The target is an EF-hand domain-containing protein.

Target sequence: MQDEAIKRAALIFRLFDANGNGVLDAEDFTLKADRVLGAAEGSRPEAREAFADSLRNWWEVLLKGLDENGDGVISPKEFEAFVLDPALFGRAADRFADALAALGDPDGDGLIERDRFLALMTGWGFEVPNIHSLFDAFGPDAADRITVTSWADGIRDYYTPGLAGIPGDHLVAIPA

Starting binder sequence: SEEEKEEEKEEELASLLFMYLFLAFFLGFMIRVYREKGNPVQEERARRILSMVEEIYGRRMEEVENAN

The two are predicted to dock like this:
């Protein structure tokens, strides 16, 4: 059932709405960035820098799109077509997913402990019982760890509108 | 069919919302970066781009929502 994708997207919207007023503004997004970076203080410095680099690289792409023909004139229609292009989103989102999942790996060994996962996911504002259900859906090993690649794939699946019955659907479930 | 059109609408709206939130998060991050660096010119530029993105996606999502 495809309405799960709408539920997944709506959850993310609500998590950004720090004031609870149903309207997102720049301060909501800066506050979320602060919370995510704060939750990442336990991550490796290299992973934090790679995460920041993924965002800065996107910034340069957006700035180039503002002046696509390089003549110093900003065309609102050309910029609109640029930012609405799904191919732009797909490439950037894939790099973001890899960088975000790597924040969960404090040793750089490709494995993420439940406590690190919980810290990052609560930094995004998800409900603790749903975070545990999601972690369990990734199939943790005997040491209660999941792989960076499993989480990165789960992040990519989360924003894929045609998918349902994926691990990320645990995040929108009503906790038992 | 009517059911297929509604599913396609829902998928497009979800895609647009994810794209918007992804872009908005990046722009919020850049606003924060330039604020910390003490670069008000680039901070204001990021805020203006975020406002443009919000308006673009708001209009596009409303158009999709209101399509027959």
């Amino acid at each position: 059932m495809q309405d799960e994708a709408i539920k997944r997207a709506a959850l993310i919207f609500r998590l950004f709405d720090a004031n609870g007023n149903g309207v997102l503004d720049a301060e909501d997004f800066t506050l979320k960035a602060d919370r995510v970076l704060g939750a990442a203080e336990g991550s490796r410095p290299e992973a934090r820098e790679a995460f920041a680099d993924s965002l800065r690289n996107w910034w340069e792409v957006l700035l180039k799109g503002l002046d696509e023909n390089g003549d110093g004139v900003i065309s609102p229609k050309e910029f609109e077509a640029f930012v609405l292009d799904p191919a732009l989103f797909g490439r950037a989102a894939d790099r973001f997913a890899d960088a975000l999942a790597a924040l969960g790996d404090p040793d750089g060994d490709g494995l993420i402990e439940r406590d690190r996962f919980l810290a990052l996911m609560t930094g995004w504002g998800f409900e603790v019982p749903n975070i545990h259900s999601l972690f369990d859906a990734f199939g943790p090993d005997a040491a209660d760890r999941i792989t960076v690649t499993s989480w990165a794939d789960g992040i990519r699946d989360y924003y894929t509108p045609g998918l349902a019955g994926i691990p990320g659907d645990h995040l929108v479930a009503i906790p038992a | 069919s009517e059911e297929e059109k509604e599913e396609e609408k829902e998928e497009e709206l979800a895609s647009l919302l994810f794209m918007y939130l992804f872009l908005a998060f990046f722009l919020g991050f850049m606003i924060r970066v330039y604020r910390e660096k003490g670069n008000p010119v680039q901070e204001e530029r990021a805020r203006r781009i975020l406002s443009m993105v919000e308006e673009i996606y708001g209009r596009r999502m409303e158009e999709v929502e209101n399509a027959n």

All structures and binding outcomes here come from computation, not experiment.

The first mutant, Tyr20Arg in binder helix 1, is expected to be a stronger binder than the starting design. Tyrosine only grazes target Leu24 and Phe29, whereas arginine lies against target Phe13 and hydrogen-bonds to the backbone of Gly22 in a target loop. A long side chain ending in hydrogen-bond donors appears to suit this spot. The mutant becomes the reference, on which further mutations are made.

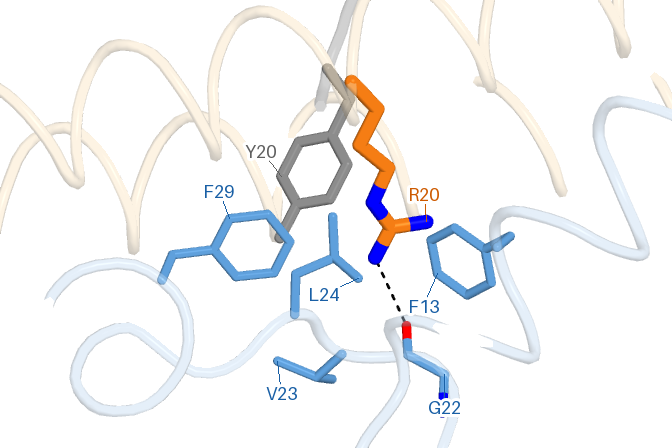
Tyr20Arg, with the old side chain gray, the new one orange, and target residues including Phe13 and Gly22 blue. Each close-up shows one of several predicted models, with close polar atoms joined by dashes; a bond that most other predictions lack is treated as absent in the text.

Met52Arg, in helix 2, is about as likely to bind as the reference, by the model. Either side chain rests on target Phe79, so arginine's hydrocarbon stem may stand in for methionine. The reference is unchanged.

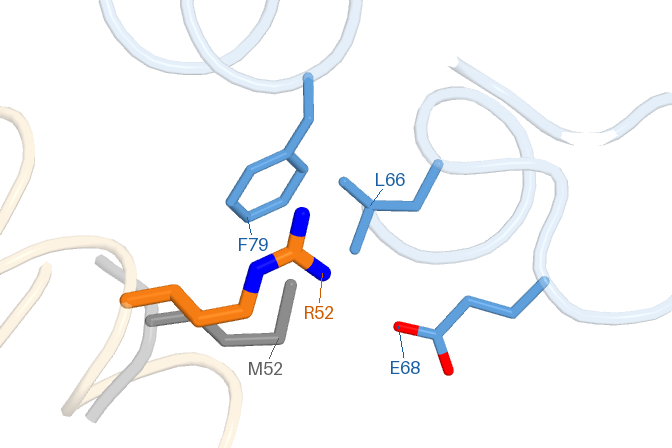
Met52Arg beside target Leu66, Glu68 and Phe79.

With Met19Arg in helix 1, expected binding strength stays about the same. Arginine keeps methionine's contact with target Phe89, reaches Pro86, and trades packing against Leu84 for a hydrogen bond to its backbone. Elsewhere, binder Arg32 loses target Leu37. Gains and losses may cancel, and the mutant is set aside.

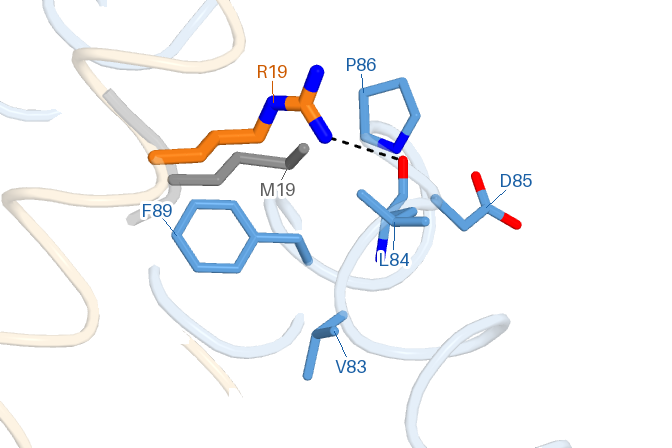
Met19Arg beside target Leu84, Pro86 and Phe89.

Arg45Glu and Arg60His, both in helix 2, give a mutant far less likely to bind, by the model. In the reference, these arginines lie against target Leu63 and Leu84, respectively. Shorter side chains and reduced positive charge could both matter, but the mutant cannot be placed reliably on the target, leaving its contacts unknown. Neither mutation is kept.

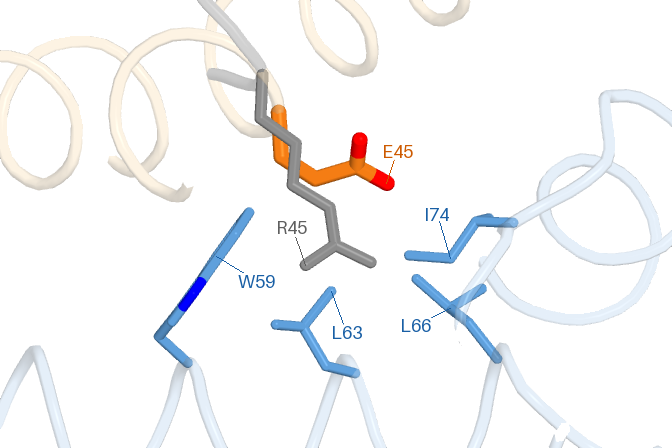
Arg45Glu with target Trp59, Leu63 and Leu66.

Phe26Leu, in helix 1, is expected to make a weaker binder. The phenylalanine ring spans target Leu55, Trp58 and Trp59, and leucine no longer reaches Trp59. Although binder Leu27 picks up target Trp59 and Leu62, that apparently cannot replace a broad aromatic face against the tryptophans. Phe26 stays.

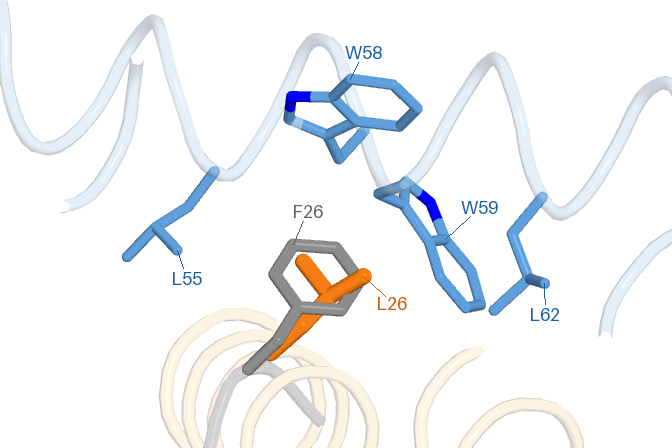
Phe26Leu beside target Leu55, Trp58 and Trp59.

Combining Glu10Asp in helix 1 with Glu54Phe in helix 2 is expected to give a much weaker binder. Binder Glu10 touches target Ile6, near the like-charged Asp3. Binder Glu54 lies along target Val23 and Leu24 and hydrogen-bonds to the latter's backbone, which a phenylalanine side chain cannot do. With no dependable complex predicted, blame cannot be assigned, and both mutations are dropped.

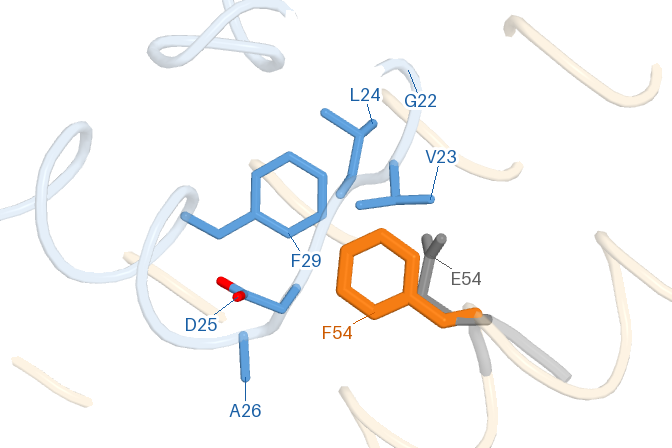
Glu54Phe with target Val23, Leu24 and Asp25.

By the model, the helix 1 pair Met19Ile and Ala24Met is much less likely to bind. Binder Met19 ordinarily meets target Leu84 and Phe89, while binder Ala24 fits against target Leu24 and Phe29. Branching at 19 or bulk at 24 might disturb the fit, but the mutant's placement is too uncertain to tell. The reference stands.

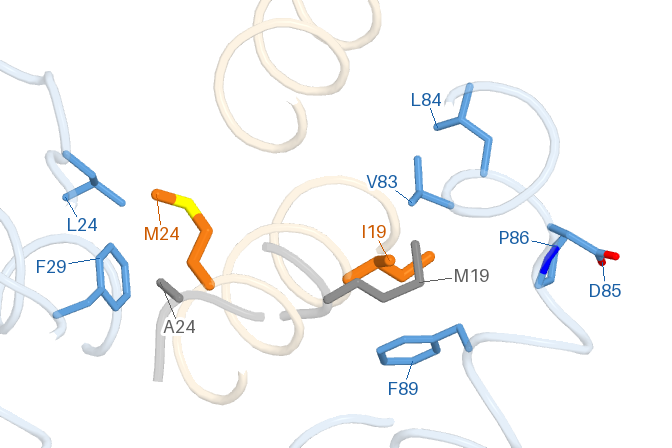
Met19Ile and Ala24Met with target Leu24, Phe29, Leu84 and Phe89.

Gly28Ala in helix 1 plus Arg45Phe in helix 2 is expected to be a far weaker binder. Binder Gly28 skims target Phe29, Thr30 and Ala33, perhaps leaving little room for a methyl group, and a rigid ring may not reproduce binder Arg45's contact with target Leu63. No trustworthy arrangement emerges to test either idea, and the pair is discarded.

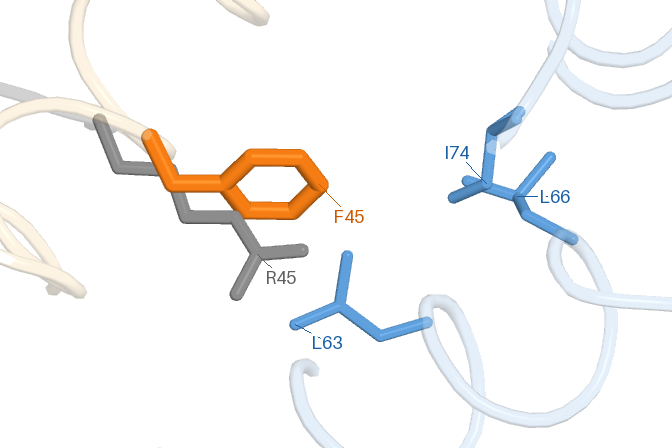
Arg45Phe with target Leu63, Leu66 and Ile74.

The mutant carrying Phe29Leu in helix 1 and Ala46Pro in helix 2 is far less likely to bind, by the model. Binder Phe29 fills a hydrophobic pocket that includes target Val36, Leu37, Phe51, Phe96 and Trp124, and binder Ala46 touches target Trp59. Leucine could underfill the pocket and proline could distort the helix, though the new contacts cannot be modelled with confidence. Neither is retained.

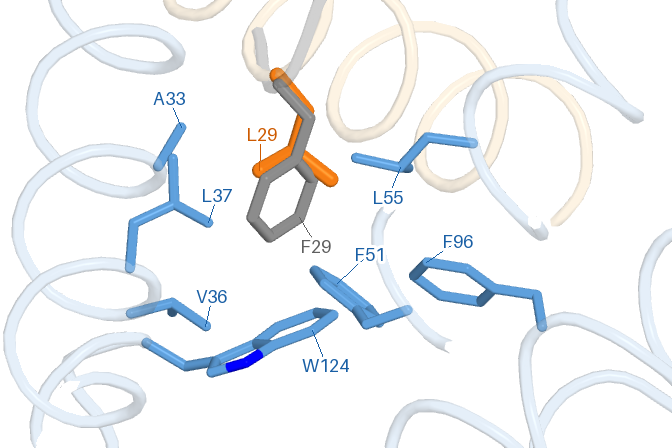
Phe29Leu with target Leu37, Phe51, Phe96 and Trp124.

A much weaker binder is expected from Leu27Ile with Tyr34Trp, both in helix 1. Binder Leu27 only brushes target Trp59 and Leu62, while binder Tyr34 both packs against and hydrogen-bonds to Trp59. Losing the tyrosine hydroxyl is one possible cause, but neither mutation is tested alone and the bound position is unresolved. The reference is kept.

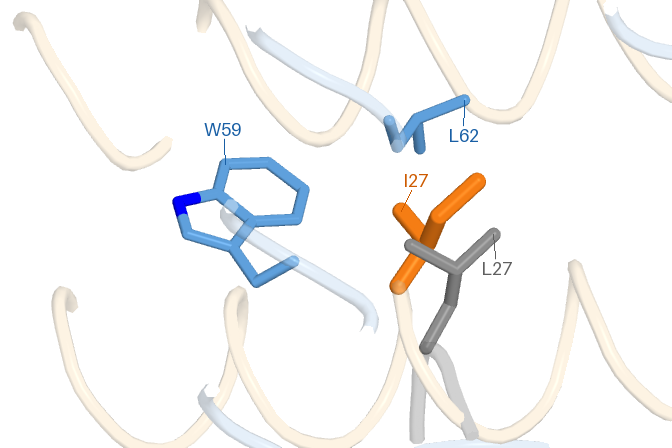
Leu27Ile with target Trp59 and Leu62.

Glu10Asn and Ala24Val, in helix 1, leave the design much less likely to bind, by the model. Asparagine keeps target Ile6 and removes the charge conflict with Asp3, and valine still meets target Leu24 and Phe29, so the local contacts do not explain the drop. Elsewhere, binder Leu21 and Ile31 lose target Phe16 and Thr30, respectively, possibly because the helix shifts. Both mutations are dropped.

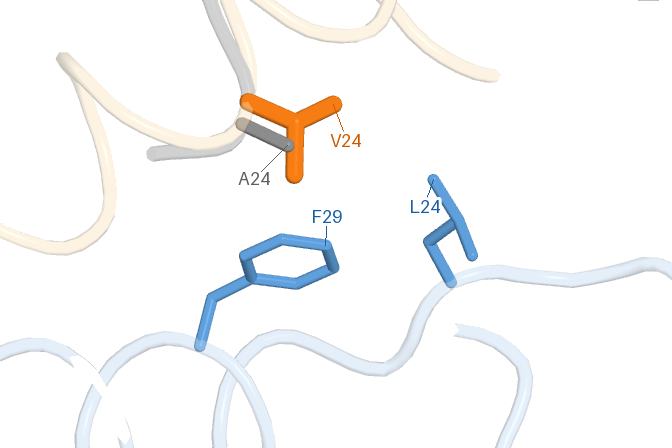
Ala24Val beside target Leu24 and Phe29.

Pairing Glu10Tyr with Phe26Leu in helix 1 is expected to yield a weaker binder. Tyrosine retains target Ile6 without placing a negative charge near Asp3. Leucine gains target Leu62 but again loses Trp59. The outcome resembles that of Phe26Leu alone, suggesting that the tyrosine offers little compensation, and the reference stays.

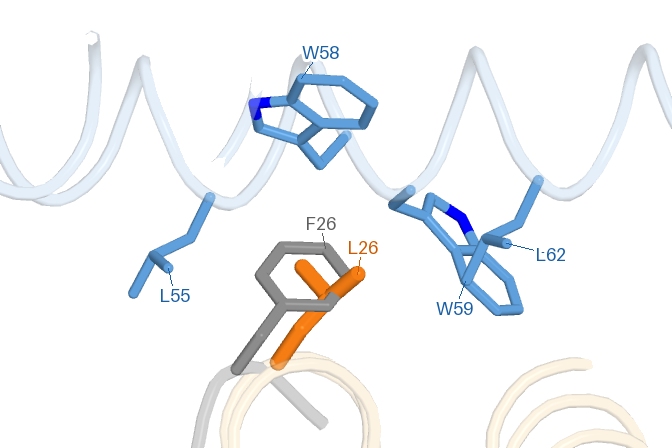
Phe26Leu beside target Leu55, Trp58, Trp59 and Leu62.

Met19Arg together with Phe25Met, both in helix 1, is more likely to bind, by the model. Binder Arg19 again touches target Pro86 and Phe89 and bonds to the Leu84 backbone. Binder Met25 meets target Phe16, Phe29 and Trp124, just as phenylalanine does. Since Met19Arg alone makes little difference, Phe25Met appears to supply the gain, at least alongside arginine. Its unchanged partners do not show why, but a flexible side chain may let the helix settle better: binder Phe22 gains target Ile155, and binder Glu11 gains target Gly162. This mutant becomes the reference.

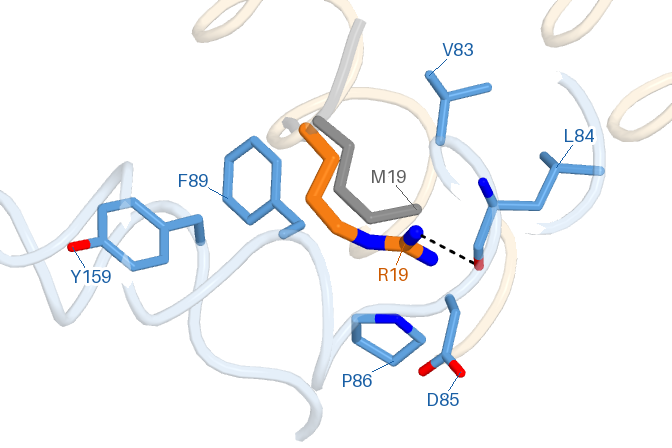
Met19Arg beside target Leu84, Pro86, Phe89 and Tyr159.

Leu50Phe and Met52Arg, in helix 2, are expected to produce a stronger binder. Where leucine touches only target Ala26, phenylalanine also covers Leu24, Asp25 and Phe29, across a target loop and the adjoining helix. Binder Arg52 keeps target Phe79 but gives up Leu66. Met52Arg alone is about neutral on an earlier reference, so the ring's wider reach is the likelier source of the gain. Both mutations enter the reference.

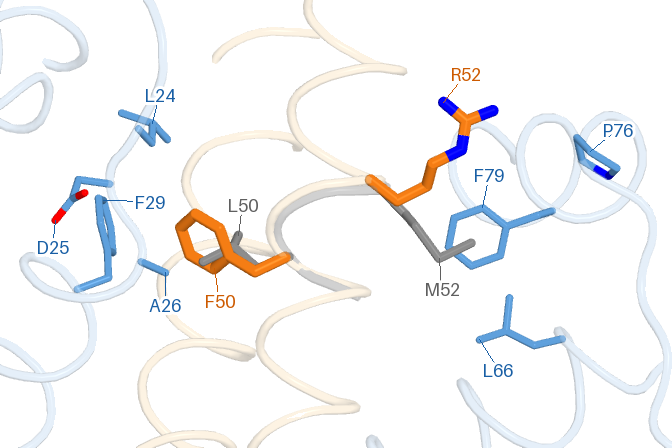
Leu50Phe and Met52Arg beside target Leu24, Asp25, Ala26, Phe29 and Phe79.

With Gly28His and Met30Thr in helix 1, the design is far less likely to bind, by the model. Histidine replaces glycine's glancing contacts with packing against target Ala26 and Phe29 and a hydrogen bond to the Ala26 backbone. Threonine keeps target Trp59 but loses methionine's contact with Leu55. Crowding at 28 or reduced hydrophobic cover at 30 may outweigh the added contacts. Neither is carried forward.

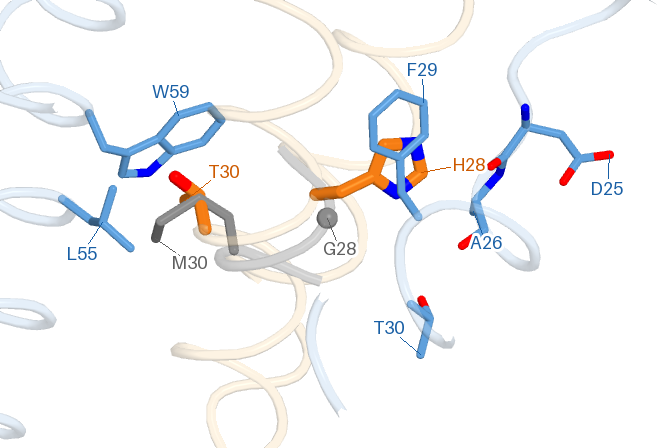
Gly28His and Met30Thr beside target Ala26, Phe29, Leu55 and Trp59.

The helix 1 mutant Ala24Gly with Phe26Leu is expected to be a weaker binder. Without alanine's methyl group, position 24 hardly reaches target Phe29, and leucine keeps target Trp58 while losing Leu55 and Trp59. Binder Arg20 also loses its hydrogen bond to target Gly22. Both smaller side chains may loosen the fit, and the reference is unchanged.

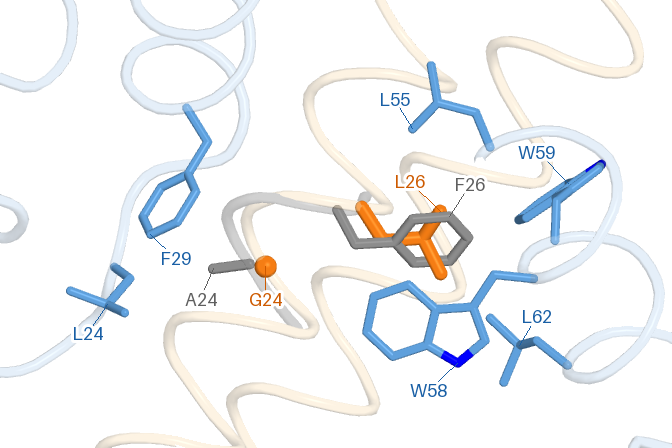
Ala24Gly and Phe26Leu beside target Phe29, Leu55, Trp58 and Trp59.

The best design carries Met19Arg, Tyr20Arg, Phe25Met, Leu50Phe and Met52Arg. Its interface is confidently predicted, and it is expected to be a far stronger binder than the starting design.

Final binder sequence: SEEEKEEEKEEELASLLFRRLFLAMFLGFMIRVYREKGNPVQEERARRIFSRVEEIYGRRMEEVENAN

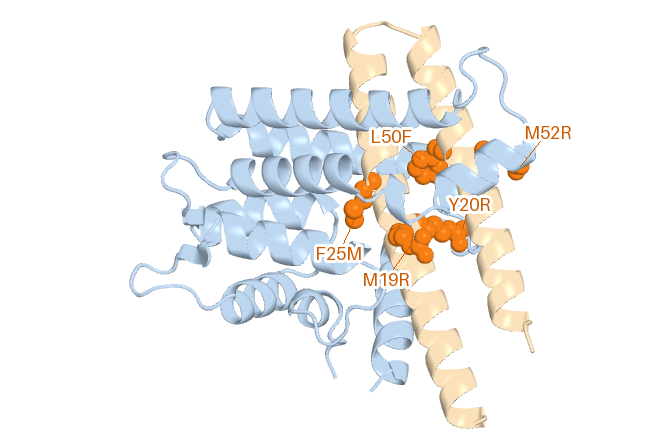
The final complex, with the target pale blue, the binder pale orange, and side chains that differ from the start as orange spheres.

The predictions favor a hydrophobic helix 1, with binder Phe18, Phe22, Phe26 and Phe29 set against the target's aromatic and aliphatic surface. They prefer flexible methionine at binder position 25, at least with Arg19, arginine at 20 to reach the target's loop backbone, and probably an aromatic ring at 50. Positions 19 and 52 accept methionine or arginine. Around this core, binder Tyr34 and Glu54 form hydrogen bonds, and binder arginines 32, 35, 47 and 59 pair with target Asp34, Glu27 or Glu80, though none of these is tested in isolation.

The clearest change to avoid is leucine at binder position 26, which loses target Trp59 and accompanies weaker predicted binding every time. The predictions also favor keeping binder Ala24 and Gly28, and disfavor mutants that replace Phe29, Met30, Tyr34, Arg45 or Glu54 or put proline at 46. Those cautions rest on paired mutations, so each position's share remains uncertain.